The target is the putative Se/S carrier protein-like domain-containing protein from Carboxydocella.

Target sequence: MIRELIKLKNFCCLVFSSAQQALAAEHIVDTRALPALIIPTPRIITASCGLSLKCRLEDEATVTAVLRAEGIEPEACYICTEGQLPVLKWKGT

Starting nanobody (VHH), numbered sequentially along the chain: DVQLVESGGGLVQPGGSLRLSCAASESILSINFLAWYRQGPGEQRELVAVILNSGGTWYADSVKGRFTISRDNAKNMVYLLMSNLRPEDTAVYYCNRAVNAPWGQGTQVTVSS

Folding the sequences together gives this model.
Amino acid sequence: MIRELIKLKNFCCLVFSSAQQALAAEHIVDTRALPALIIPTPRIITASCGLSLKCRLEDEATVTAVLRAEGIEPEACYICTEGQLPVLKWKGT
Amino acid sequence: DVQLVESGGGLVQPGGSLRLSCAASESILSINFLAWYRQGPGEQRELVAVILNSGGTWYADSVKGRFTISRDNAKNMVYLLMSNLRPEDTAVYYCNRAVNAPWGQGTQVTVSS
Repeated sequence: MIRELIKLKNFCCLVFSSAQQALAAEHIVDTRALPALIIPTPRIITASCGLSLKCRLEDEATVTAVLRAEGIEPEACYICTEGQLPVLKWKGT
Repeated sequence: DVQLVESGGGLVQPGGSLRLSCAASESILSINFLAWYRQGPGEQRELVAVILNSGGTWYADSVKGRFTISRDNAKNMVYLLMSNLRPEDTAVYYCNRAVNAPWGQGTQVTVSS
């Protein structure tokens, strides 16, 4: 699973408003065994924090919902595709 | 392997209520979270609600205020209480513990006048 995530070239990137929020999200991913991986925020994405969560496109809705149920609202979600500019999927409120 | 079985669907008029059930083959305390999904005709499956083993919940905007997810640990059941149902809620409803876990048969909810 995690090896597949590392190699994944088409993915969702959840960005966070602070390093504290990003690290809390990483902890939730670990404790809830979510199919997501902490990564450096891609340089082309303007975000408040340099840490992001990477997950499969089909997993993003569930990963986000679990984070929100824990009280974590990601700043935004981008669809990242190799060789293309990231596309904004949604912004958090 | 945890087995999850959906039930409680049916035909209901707009504005009506229905309670869906998700029966688990083992203790739901050991399941990190359970989620309800739905798939309308010709549509992709969408996430509707999540409940964590700690009690935290989340709802999609389209159902917030109308649907309630809950759990009964003693019966190993998770429920979805659907109120004020609308035709757009028509779908097959599934419960699952993870996106990559096998899907059950689901339970059909039809909202029609």

All structures and binding outcomes described here are computed predictions, and none has been measured.

## Step 1: F33I

The CDR1 substitution F33I is predicted to destabilize the complex severely. In the starting design, the binder's F33 rests against target L34, T62 and V66, whereas the isoleucine variant cannot be placed reliably on the target. Isoleucine is also hydrophobic, so the loss probably reflects the reach or shape of the ring in this setting.

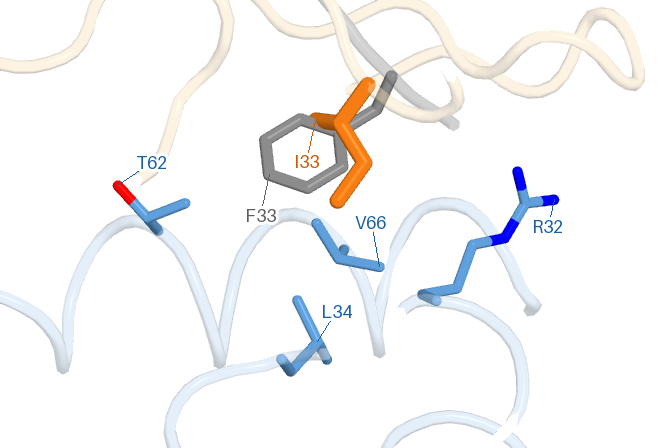
F33I beside target R32, L34, T62 and V66, with the old side chain gray, the new one orange and target residues blue. Here and below, any dashes link polar atoms that lie close in one sampled model; some don't hold up in repeat predictions, and the text doesn't count them.

## Step 2: N53S, G56S and N100M

Together, N53S, G56S and N100M are computed to be highly unfavorable relative to the starting design. Binder N53 and N100 originally hydrogen-bond to target R32 and R56, respectively, while G56 grazes target A69. The variant has no dependable binding geometry. Removing two amides that serve arginines is a plausible cause, although the three substitutions cannot be weighed separately.

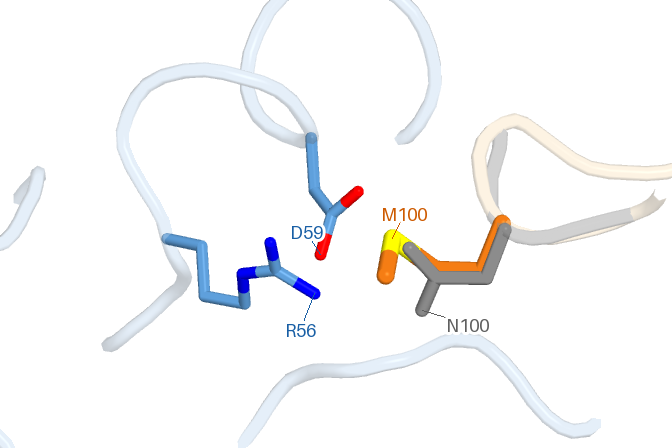
N100M near target R56 and D59, with the variant laid onto the earlier pose.

## Step 3: V99P

In CDR3, V99P is predicted to impair binding. The valine lies against target D59 and T62, and with proline in its place the binder's position becomes uncertain. Proline restricts the backbone and may, with its present neighbors, hold the loop in a less suitable shape. The starting design remains the running best.

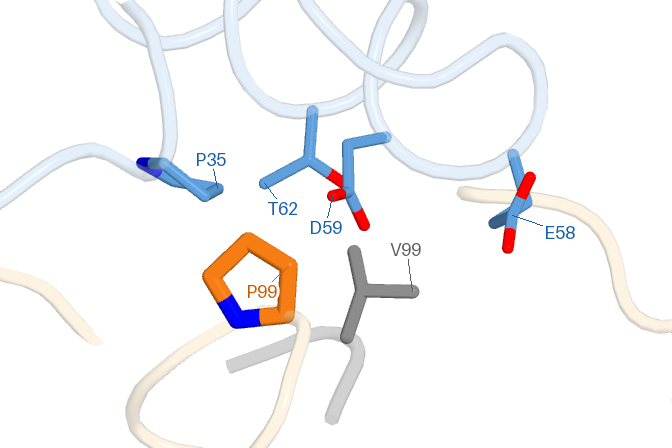
V99P with target P35, E58, D59 and T62.

## Step 4: A98P and V99P

When A98P accompanies V99P, the modelled interaction gets stronger, and both prolines enter the running best. Binder residue 99 leaves target D59 and T62 for the loop residues M1 and P35. P98 brushes target P35, where alanine had no consistent contact, and binder N32 gains a hydrogen bond to the backbone of target T31. Since V99P alone is unfavorable, A98P makes the difference, perhaps because consecutive prolines set a different course for CDR3.

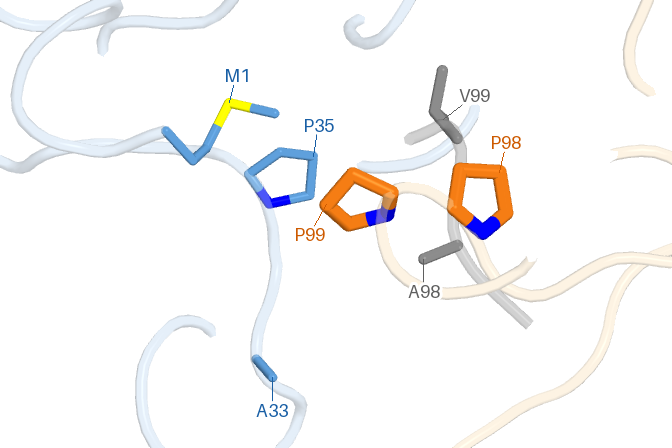
A98P and V99P near target M1, A33 and P35, with the old binder laid onto the new pose.

## Step 5: F33N and G56Y

Adding F33N and G56Y is predicted to impair binding greatly, and neither is retained. No convincing complex emerges. Asparagine puts a polar amide where binder F33 covered the largely nonpolar patch of target L34, T62 and V66, while tyrosine introduces a large ring where glycine only skimmed target A69. Either poor burial or crowding could be responsible.

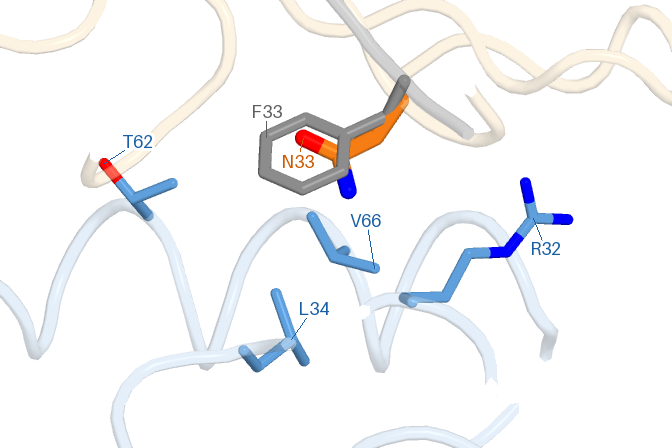
F33N near target R32, L34, T62 and V66, with the variant laid onto the earlier pose.

## Step 6: G56I, P98I and P99V

With G56I, P98I and P99V, the modelled interaction gets much weaker than in the running best. The binder gives up both prolines beside target P35, acquires a branched side chain near target A69, and no longer settles into a defined orientation. A loss of CDR3 rigidity would be consistent with step 4, but I56 may also contribute.

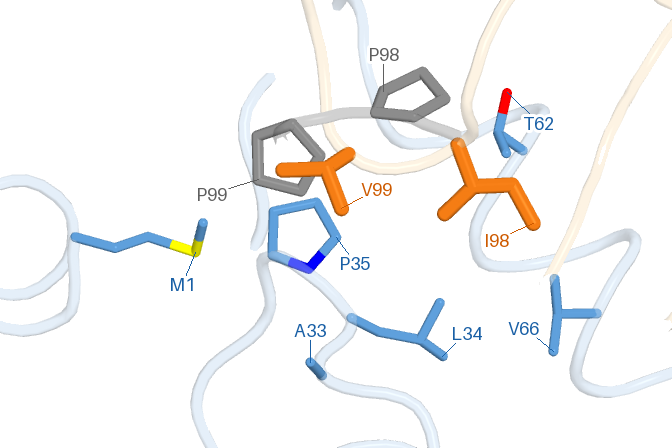
P98I and P99V with target M1, A33, L34, P35, T62 and V66.

## Step 7: W58F and P99V

W58F with P99V leaves predicted binding essentially unchanged, so the running best stands. Binder W58 lies on target A65 and R68; phenylalanine keeps both and adds A69. Binder L47 and V50 also gain packing against this helix. In CDR3, valine retains target P35 but loses M1. The substitutions may each be tolerated, or their effects may cancel.

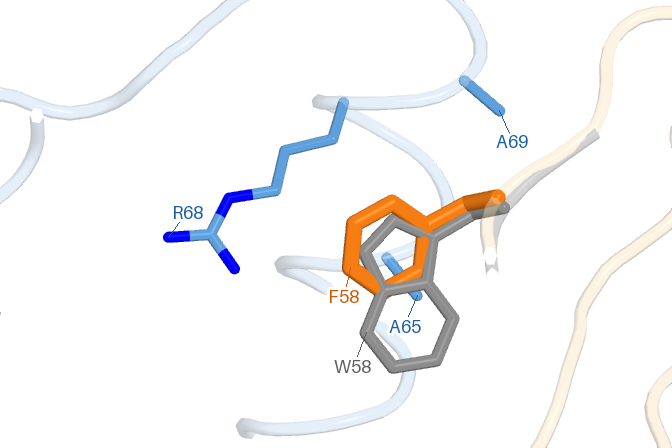
W58F against target A65, R68 and A69.

## Step 8: N32D and F33I

The CDR1 pair N32D and F33I is predicted to stabilize the complex and is carried forward. Binder D32 exchanges the asparagine's hydrogen bonds to target T31 and R32 for a salt bridge with R32. Of the ring's former target partners, I33 keeps only V66, while binder P98 now meets T62. The hydrogen bonds from binder Y37 to target T62 and binder N53 to target R32 disappear, as does the contact of P99 with target M1.

F33I alone is strongly unfavorable in step 1, so the new charge pair may outweigh these losses. The CDR3 prolines have also arrived since then, however, and N32D cannot take sole credit.

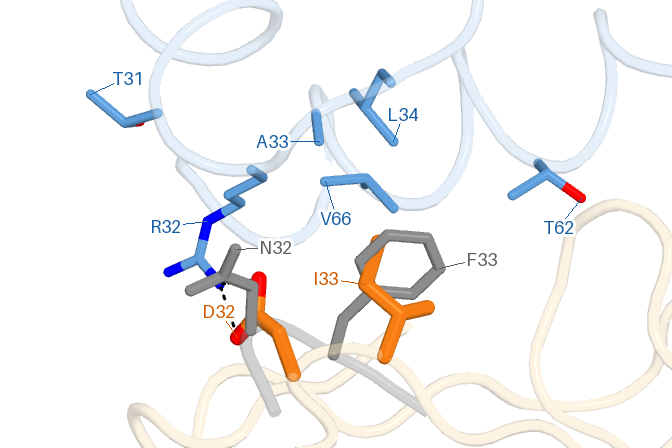
N32D and F33I with target T31, R32, A33, L34, T62 and V66.

## Step 9: I33W, L52V and W58L

The combination of I33W, L52V and W58L is computed to be strongly unfavorable. It enlarges the binder residue facing target V66, shortens the leucine that spans target R32, V66, A69 and E70, and removes the ring over target A65, R68 and A69. The variant cannot be positioned with confidence, suggesting that hydrophobic bulk cannot be freely redistributed across this surface.

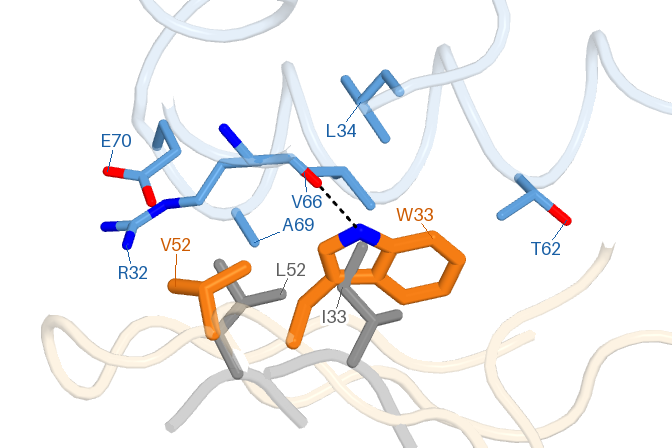
I33W and L52V with target R32, L34, T62, V66, A69 and E70.

## Step 10: I33V and T57Y

I33V and T57Y are predicted to destabilize the complex substantially, and both are discarded. Valine still touches target V66, tyrosine remains as marginal to target A69 as threonine was, and binder N53 even recovers its hydrogen bond to target R32. These contacts do not explain so large a loss.

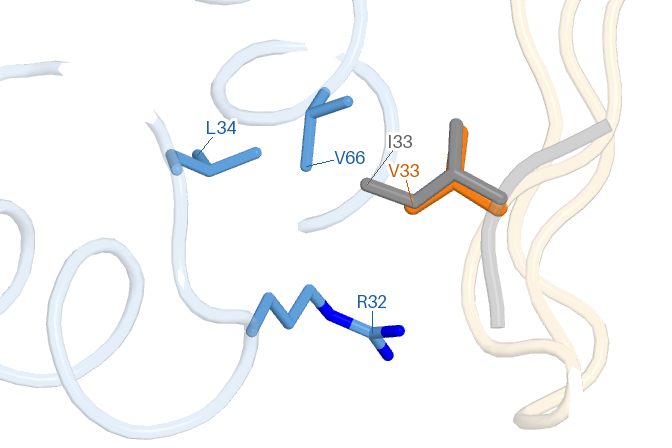
I33V beside target R32, L34 and V66.

## Step 11: L52D and P99L

On introducing L52D and P99L, the modelled interaction gets far weaker. The variant finds no reliable placement. Aspartate would put a negative charge where binder L52 covers target V66 and A69, close to the like charge of E70, a cost that nearby target R32 may not offset. Leucine at binder position 99 also removes a backbone constraint beside target P35.

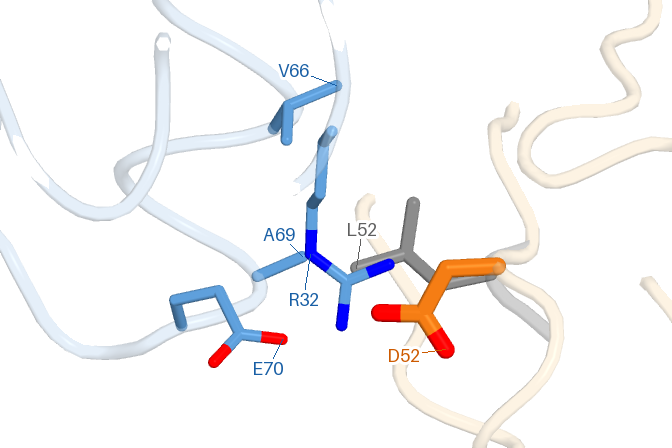
L52D near target R32, V66, A69 and E70, with the variant laid onto the earlier pose.

## Step 12: W58N

On its own, W58N is predicted to improve binding, and it joins the running best. Asparagine contacts the same target residues as tryptophan, A65, R68 and A69, so a large ring appears unnecessary here. Binder Y37 regains its hydrogen bond to target T62, and binder N53 replaces S54 as a hydrogen-bond partner of target R32. The smaller side chain may let the binder sit differently against the helix, with benefits elsewhere in the interface.

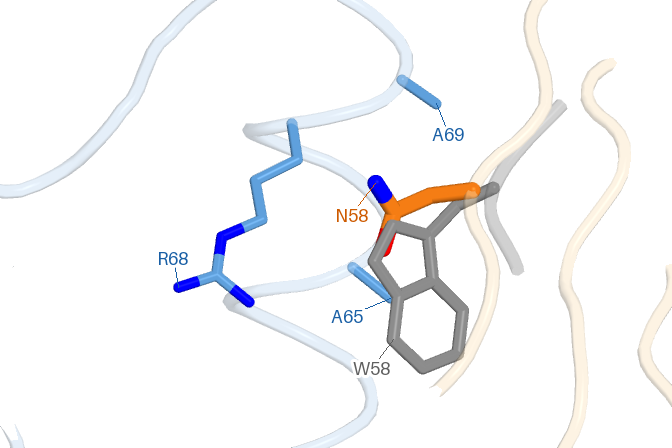
W58N against target A65, R68 and A69.

## Step 13: G56R and N58Y

G56R paired with N58Y is computed to be unfavorable. Locally, both look productive: binder R56 lies against target A69 and forms a salt bridge with E70, while Y58 keeps the helix contacts and adds a hydrogen bond to target R68. Binder N53, however, loses its bond to target R32. That loss, or the cost of accommodating two large side chains, may outweigh the additions.

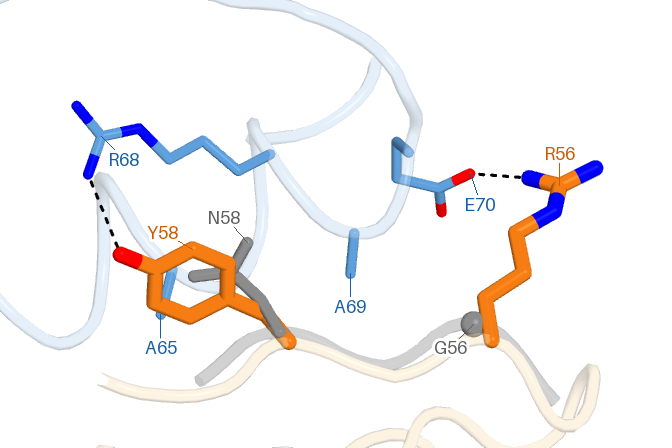
G56R and N58Y with target A65, R68, A69 and E70.

## Step 14: N58W and P99V

The reversions N58W and P99V are predicted to impair binding. Both positions keep their target partners, but the hydrogen-bond changes of step 12 are undone: binder Y37 releases target T62, and S54 takes over from N53 at target R32. This mirror image points to tryptophan as the likelier cause, without excluding a contribution from valine.

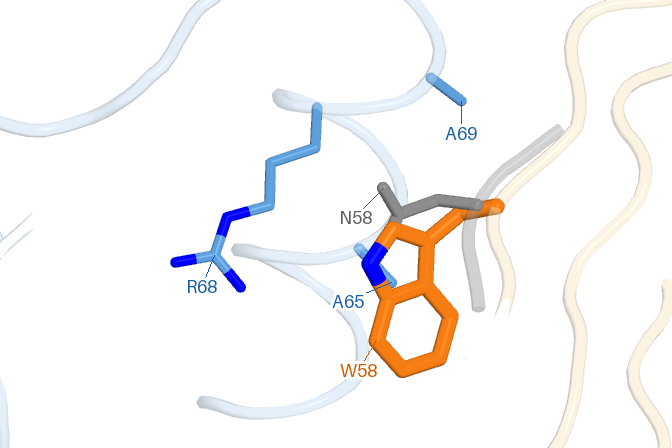
N58W against target A65, R68 and A69.

## Step 15: I33A, G56R and P98G

Combining I33A, G56R and P98G makes the modelled interaction much weaker. Binder I33 contacts target R32 and V66 in the running best, whereas alanine scarcely reaches V66. G98 gives up target T62, and P99 shifts from target P35 to D59. Binder R56 again pairs with target E70, but this apparently cannot compensate for thinner packing and a presumably looser CDR3.

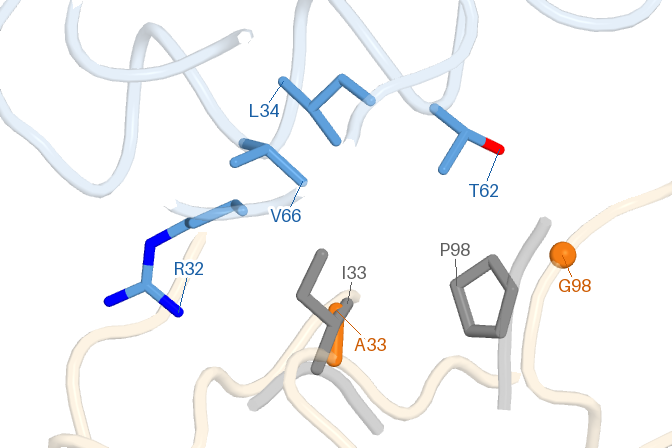
I33A and P98G with target R32, L34, T62 and V66.

## Step 16: D32T and L52Y

D32T together with L52Y is predicted to destabilize the complex greatly. Both binder positions adjoin target R32, D32 through a backbone hydrogen bond and L52 through packing that extends to V66, A69 and E70. Threonine removes a complementary charge, and tyrosine may be too large for the leucine's site. Without a trustworthy model of the bound variant, both explanations remain tentative.

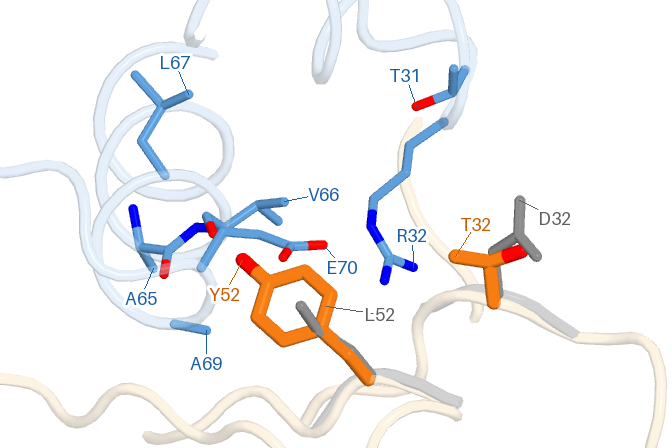
D32T and L52Y near target T31, R32, V66, A69 and E70, with the variant laid onto the earlier pose.

## Step 17: N58D and P99V

With N58D and P99V, the modelled interaction gets weaker, leaving the running best unchanged. Direct packing persists, yet binder Y37 and N53 lose their hydrogen bonds and S54 returns to target R32, as in step 14. Aspartate is about the size of asparagine, so small size alone may not suffice at position 58, even with target R68 nearby to complement the charge. Both steps include P99V, which could share the responsibility.

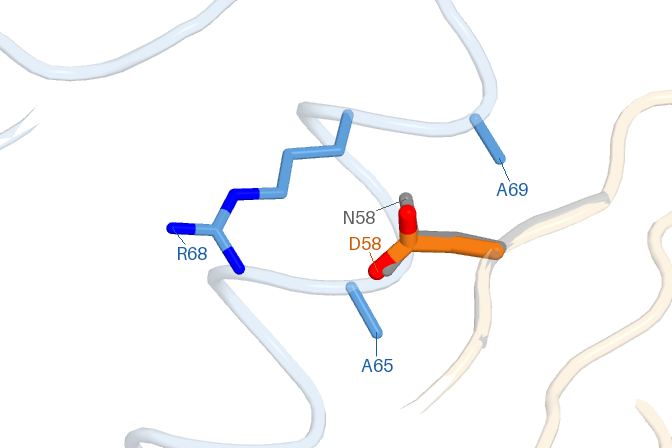
N58D against target A65, R68 and A69.

## Step 18: N53D, G56S and A101S

N53D, G56S and A101S are together computed to be favorable, and all are retained. Binder D53 turns a hydrogen bond with target R32 into a salt bridge, and S56 rests against target A69, which glycine only grazed. Binder position 101 makes no persistent contact before or after. The added charge pair is an attractive explanation, although no variant isolates it.

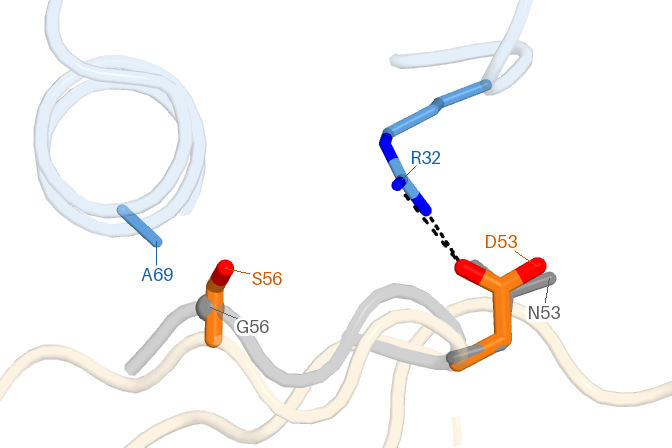
N53D and G56S with target R32 and A69.

## The resulting design

The design from step 18 is the best overall and is predicted to bind far better than the starting nanobody. It carries N32D, F33I, N53D, G56S, W58N, A98P, V99P and A101S, and its interface is modelled with confidence.

Final sequence: DVQLVESGGGLVQPGGSLRLSCAASESILSIDILAWYRQGPGEQRELVAVILDSGSTNYADSVKGRFTISRDNAKNMVYLLMSNLRPEDTAVYYCNRPPNSPWGQGTQVTVSS

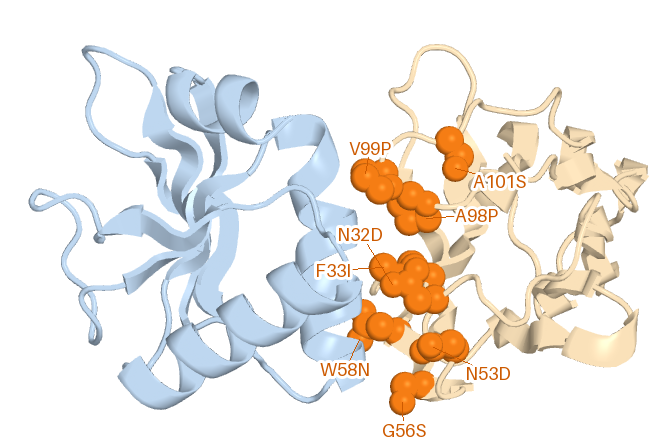
The final complex, with the target pale blue, the binder pale orange and side chains that differ from the start as orange spheres.

The predictions favor a binder that surrounds target R32 with acidic groups and fits closely along the helix from A61 to E70. Aspartates at binder positions 32 and 53 supply the salt bridges, while medium-sized aliphatic residues, I33 and L52, cover target R32 and V66. Small, neutral polar residues suit positions 56 and 58 near target A69, with the clearest evidence for N58. Binder Y37 hydrogen-bonds to target T62, and L47 and V50 provide nonpolar contacts with target A61 and A65. In CDR3, prolines at 98 and 99 are favored together, against target T62 and P35.

The predictions disfavor P99 without P98. They also disfavor variants that shrink I33 or put asparagine or tryptophan at that position, replace L52, remove P98, enlarge position 56 well beyond serine, or exchange N58 for an aromatic or acidic residue. Most of these cautions rest on combined substitutions, and the contrasting results for F33I and V99P show how much a side chain's predicted value depends on its neighbors.